# Shaping a nanobody against an Acrocarpospora monooxygenase

The starting design is a nanobody (VHH) set against an antibiotic biosynthesis monooxygenase from Acrocarpospora, possibly just one domain of it. All structures and outcomes here are computed rather than measured, and real binding may differ.

Target: MPNIGLIARIEAKPEYAEQVAKLLRDAVALAHEEDFTVHWYAFRESETTFGLFDTFNNEDGRTSHMEGKIARALLGAADTMLAEPPDIRPVDLLGTK

Starting nanobody: QVQLQESGGGLVQAGGSLRLSCTVSGRTDSIYVMGWFRQAAGKGREFVAAMYWPVGGTYHTDSVKGRFTISKDSAKNTMYLQMNSLKPEDTAVYYCAHQNNYGGATREEYYYNWGQGTQVTVSS

The predicted pose of the binder on its target:
Amino acid sequence: MPNIGLIARIEAKPEYAEQVAKLLRDAVALAHEEDFTVHWYAFRESETTFGLFDTFNNEDGRTSHMEGKIARALLGAADTMLAEPPDIRPVDLLGTK
Amino acid sequence: QVQLQESGGGLVQAGGSLRLSCTVSGRTDSIYVMGWFRQAAGKGREFVAAMYWPVGGTYHTDSVKGRFTISKDSAKNTMYLQMNSLKPEDTAVYYCAHQNNYGGATREEYYYNWGQGTQVTVSS
């Protein structure tokens, strides 16, 4: 049962909004490779605003995710494609169903 | 504990270059984001650039993109800020800092350990 997570807000530059969407859609396959990532949700709030919500059983899993391929792709694209760096926040899960 | 020491500041003419260094010592396995900030006389401290330390991703504020480059030498535990095409507006005390998670890289309130700063002065 996951205990902790990461929540991220991702703001794309308008000219890169569809590339950010594609990056997040393509990342689903990478998420499936991550046995330490329990849940992984990528979502779109508006044309340029996206988010991620991920869950983990422990801190080692969260650290492994942040050193993984998805994090590298997103953080590596930030200077070019994002209006600001991703706002990534650790959270404690208070409940799940 | 993590200890940070900046060096490389000085006086330079407009159009010139400087490279700042931030030497990191102590428990470096807890560093997730390293950042450069600057503070001009009479102004607040503002974000310049950041590096996501384990993975190497970087972000630069718009006013320095193309002129400043953040980098690291992992063997020396040293972060650099290469500053090219310097302008008088770049005159400030430059600070390096770190945070233990991946919060907002541009938000100074998320950085809790700071160097003492190094003065950069760009003459016209």

Residues are numbered sequentially along each chain, without an antibody numbering scheme.

The nanobody's CDR2 lies against the target's helical residues R72, L75, A78 and D79 and the loop from A83 to P85. Framework residues H60 and K65 also reach target D79. CDR3 meets target M66 and P85 and runs along the strand from D87 to P90.

Each round makes one substitution in the template, the best design so far.

## 1. Y59G

Is the Y59G variant an improvement over the template for binding the target?

Result: No, it is predicted to be a large step backward. In CDR2, Y59 rests against target A78, D79, E84 and P85 and hydrogen-bonds to the backbone of A83. Glycine offers neither ring nor hydroxyl, and the nanobody can no longer be placed reliably. This tyrosine may be an anchor between helix and loop.

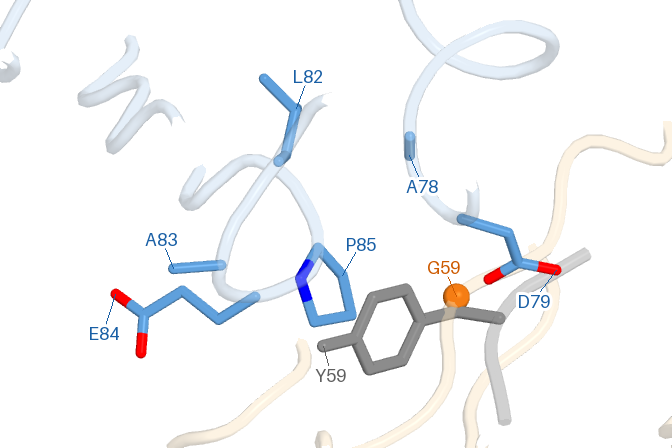
Y59G beside target A78, D79 and L82 to P85, with the old side chain gray, the new one orange and the target's residues blue. Dashes in these pictures mark polar contacts in a single prediction; the text goes by what most predictions agree on, which may be fewer bonds.

## 2. G103Y

After G103Y, does the nanobody bind the target more or less avidly?

Result: Much more avidly, the prediction suggests. G103 in CDR3 makes a backbone hydrogen bond with target I88, whereas tyrosine lies across target D87, I88 and R89. Covering this strand with a broad ring apparently outweighs losing both that bond and the salt bridge from nanobody R107 to target D87. G103Y enters the template.

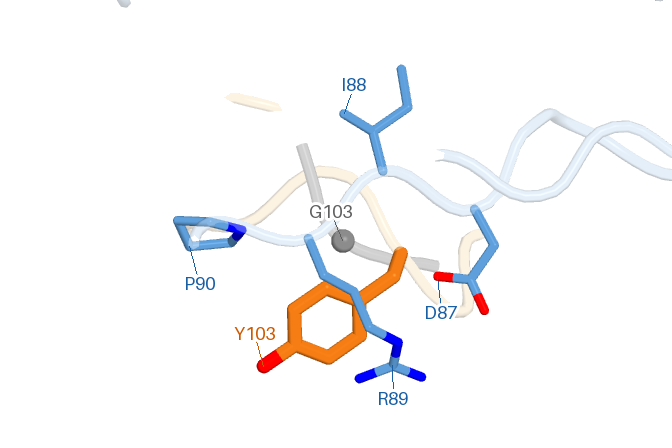
G103Y with target D87, I88, R89 and P90.

## 3. G57M

Does G57M help or hurt?

Result: It hurts predicted binding badly. G57 in CDR2 only grazes target L75, and methionine leaves the complex without a dependable arrangement. Perhaps a side chain has no room here, or the loop needs glycine's backbone freedom.

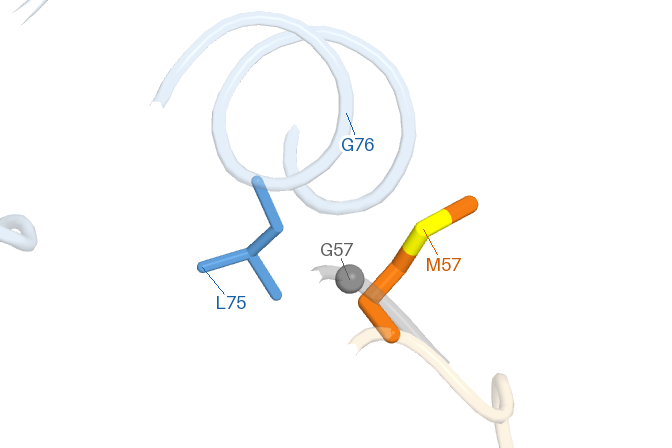
G57M with target L75 and G76.

## 4. Y59R

Does Y59R improve on the template?

Result: No, the model makes it a major setback. In this template, Y59 keeps its packing and hydrogen-bonds to the backbone of target L82 as well as A83. Arginine might seem suited to the acidic D79 and E84, yet no convincing pose emerges. The site probably needs tyrosine's shape more than an opposite charge.

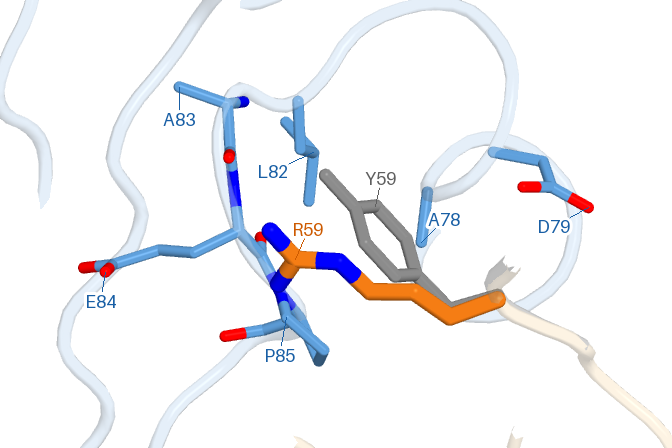
Y59R laid onto the earlier design's pose, with target A78, D79 and L82 to P85.

## 5. T58K

With T58K, is binding tighter or looser?

Result: Far looser, as modelled. T58 in CDR2 hydrogen-bonds to target D79, while lysine merely brushes L75, A78 and D79 and forms no salt bridge. Nanobody Y103 gains contact with target P90, but Y52 lets go of target P85 and P86, and Y102 loses a backbone bond to I88. A short hydroxyl side chain seems better placed for this aspartate.

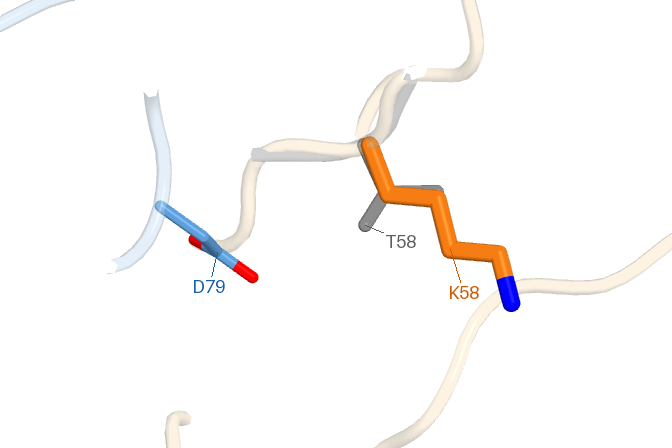
T58K with target D79.

## 6. Y59H

Is Y59H a help or a hindrance?

Result: A serious hindrance, by prediction. Histidine keeps an aromatic ring in this CDR2 position, but no trustworthy pose results. Being shorter than tyrosine, it plausibly cannot both cover target A78 and P85 and reach the backbone of L82 and A83.

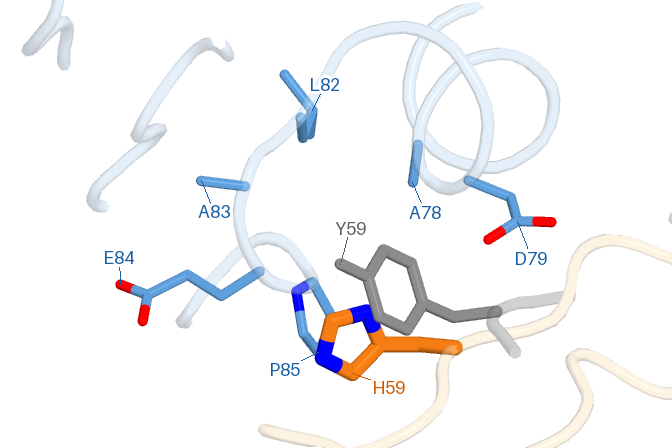
Y59H with target A78, D79 and L82 to P85.

## 7. P54L

Is the P54L variant a better binder than the template?

Result: No, it is expected to be much worse. P54 in CDR2 skims target E67, and leucine only skims E67 and R72, while nanobody Y52 loses its hydrogen bond to the backbone of target P86. These small changes hardly explain the drop, so proline's contribution may be to hold the loop in shape.

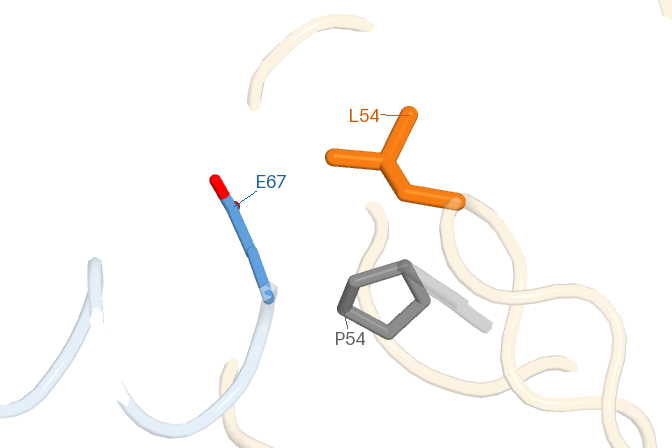
P54L with target E67.

## 8. Y52T

After Y52T, does the nanobody hold on more or less firmly?

Result: Much less firmly, the model suggests. Y52 in CDR2 packs against target L75 and P85 and hydrogen-bonds to the backbone of P86. With threonine, the nanobody's placement becomes uncertain. The hydroxyl remains, but presumably on too small a side chain to span helix and loop.

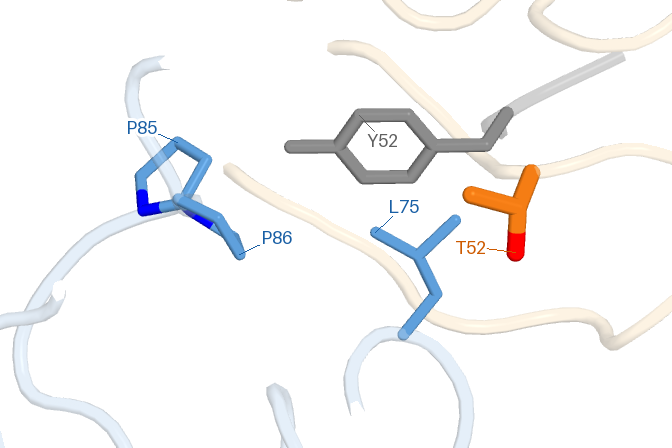
Y52T with target L75, P85 and P86.

## 9. Y102F

Does Y102F help or hurt?

Result: It hurts predicted binding. In CDR3, either ring sits against the hydrophobic target residues M66 and I88, but the phenylalanine variant loses the backbone hydrogen bond with I88. The substitution removes only a hydroxyl, so any effect on that bond must be indirect.

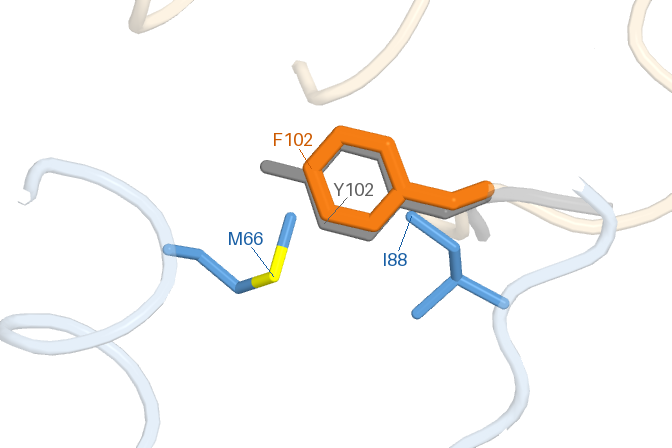
Y102F with target M66 and I88.

## 10. G57A

Is G57A an advance on the template?

Result: No, it is a large computed step backward. Alanine presses on target L75, which glycine scarcely reaches. In CDR3, Y102 gains a hydrogen bond to target E67, and Y103 reaches target L6 and R62. In CDR2, however, Y52 leaves target P85 and P86, and T58 loses its bond to D79. Even a methyl group appears to unsettle this loop.

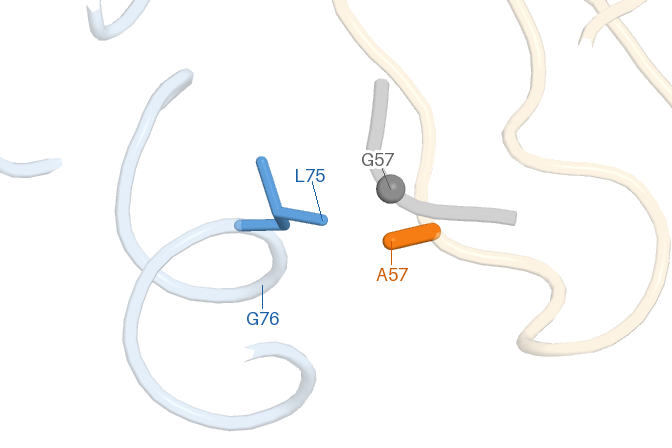
G57A with target L75 and G76.

## 11. T58W

After T58W, does the nanobody bind more or less avidly?

Result: Less avidly, it seems from the model. Like lysine, tryptophan gives up the hydrogen bond to target D79 for glancing contact with L75, A78 and D79. Nanobody V55 gains a backbone bond to target R72 and Y59 packs against A83, while Y52 slips off P85. These gains may explain why the loss is milder than with lysine.

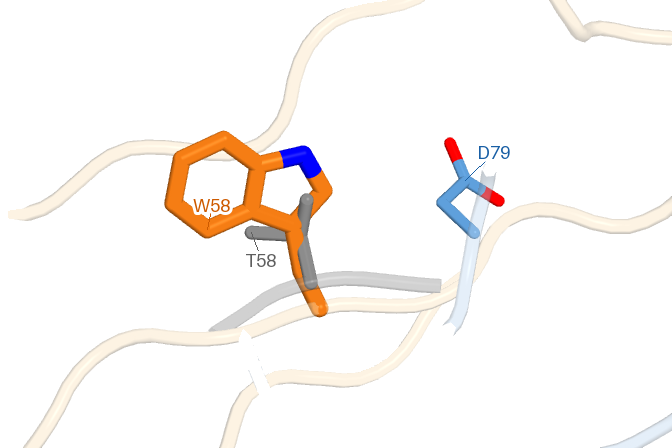
T58W with target D79.

## 12. T106S

Does T106S work for or against binding?

Result: For it, according to the prediction. Serine lacks threonine's methyl group, but both rest on target P85 from CDR3. Elsewhere, nanobody Y59 gains a hydrogen bond to the backbone of target E84, and Y110 gains one to R89. Nanobody Y52 releases target P85 and P86, and Y103 comes off D87. The smaller residue may let the interface settle differently, though this exchange gives no clear explanation. T106S joins G103Y in the template.

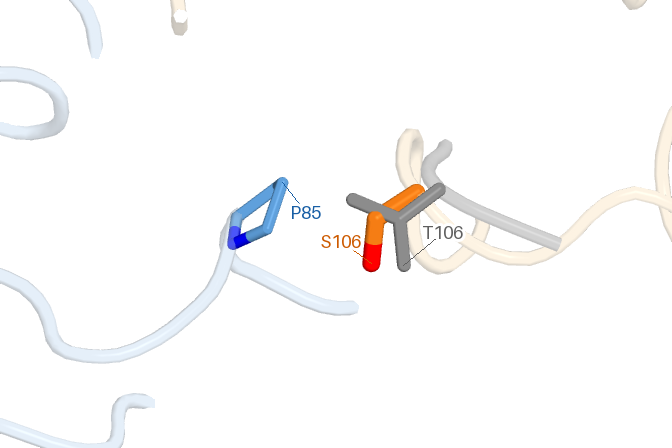
T106S with target P85.

## 13. G57W

Is the G57W variant an improvement over the template?

Result: No, it is predicted to fall far behind. Where glycine has only slight contact with target L75, tryptophan covers R72, L75 and G76, and the pose shifts. Nanobody F47 meets target P85 and Y103 reaches L6 and R62, but V55 leaves R72 and Y102 loses both its packing and its backbone bond with I88. As with methionine and alanine, a side chain here seems incompatible with the template's fit.

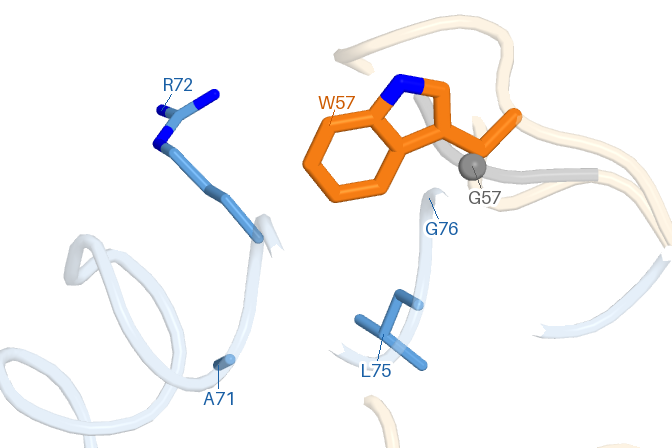
G57W with target A71, R72, L75 and G76.

## 14. Y59R

Now that T106S is present, does Y59R make binding stronger or weaker?

Result: Much weaker, as computed. By now, Y59 packs against target A78, D79, L82, E84 and P85, and hydrogen-bonds to the backbone from L82 to E84. Arginine again yields no reliable pose, which supports the idea that ring and hydroxyl fit this site together.

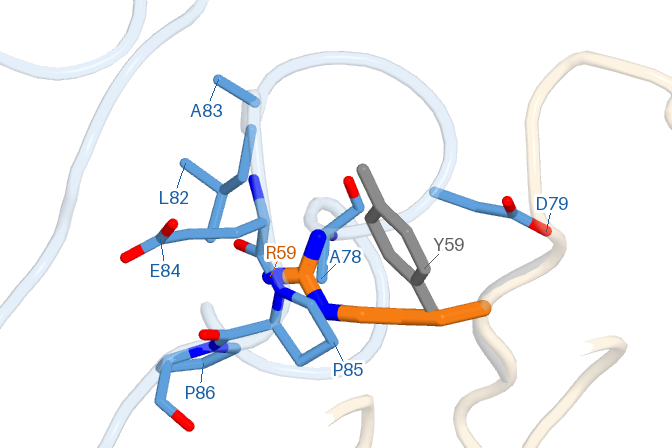
Y59R laid onto the earlier design's pose, with target A78, D79 and L82 to P86.

## 15. Y102M

Does Y102M help or hurt?

Result: It hurts, in the model. Methionine preserves the packing on target M66 and I88 and the backbone bond with I88. Nanobody Y103 gains contact with target I88 and P90, while T58 loses its bond to D79. Phenylalanine and methionine both keep the hydrophobic contact and both fall short, so something particular to tyrosine may matter, though the contacts do not show what.

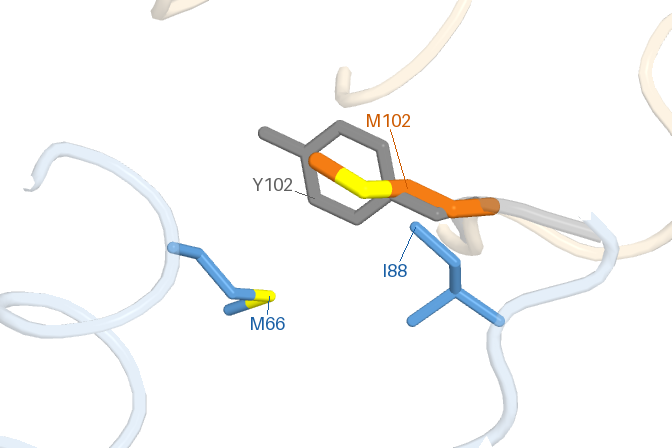
Y102M with target M66 and I88.

## 16. G104R

Is the G104R variant an improvement over the template?

Result: Yes, it is a predicted improvement. G104 in CDR3 hydrogen-bonds to target D87 through its backbone. Arginine keeps that bond, lies along target E84, P85 and D87, forms a salt bridge with E84 and hydrogen-bonds to the backbone of P85. A long, positive side chain appears to suit this acidic patch, adding contacts without costing any. G104R is kept.

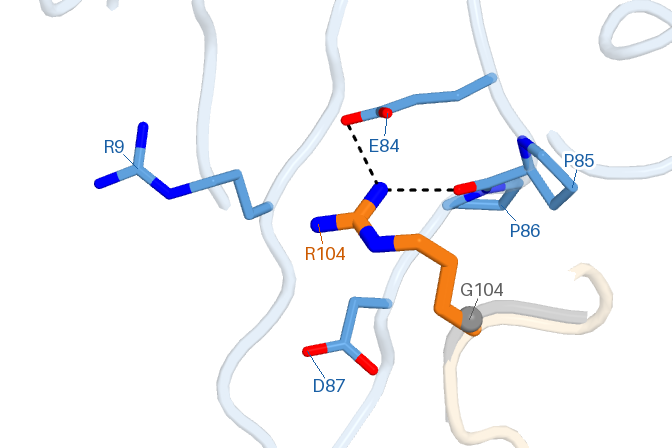
G104R with target R9 and E84 to D87.

## What this target wants

The best design is G103Y/G104R/T106S. It is predicted to bind far better than the starting nanobody, with a confidently modelled interface.

Final nanobody: QVQLQESGGGLVQAGGSLRLSCTVSGRTDSIYVMGWFRQAAGKGREFVAAMYWPVGGTYHTDSVKGRFTISKDSAKNTMYLQMNSLKPEDTAVYYCAHQNNYYRASREEYYYNWGQGTQVTVSS

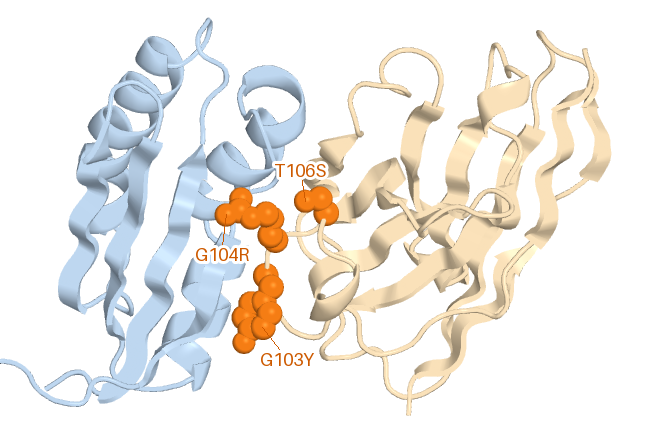
The final complex, with the target pale blue, the nanobody pale orange and the side chains that differ from the start as orange spheres.

In CDR2, the predictions favor leaving the fit intact. That means tyrosine at 59 between the target's helix and its L82 to P85 loop, tyrosine at 52 against target L75, and threonine at 58 bonding to target D79. Proline at 54 and glycine at 57 are favored too, probably for loop shape. Nanobody V55 on target R72 and L75, and H60 and K65 on D79, also contribute contacts but are not tested.

In CDR3, the predictions favor tyrosine at 102 against target M66 and I88, another tyrosine at 103 over R89 and P90, arginine at 104 reaching E84, and a small serine at 106 beside P85.

They argue against adding a side chain at 57, putting a long or bulky one at 58, or replacing the tyrosines at 52, 59 and 102. A nearby opposite charge does not guarantee a gain: arginine at 104 improves predicted binding while preserving an existing bond, whereas lysine at 58 and arginine at 59 weaken it while displacing residues that already bond to the target.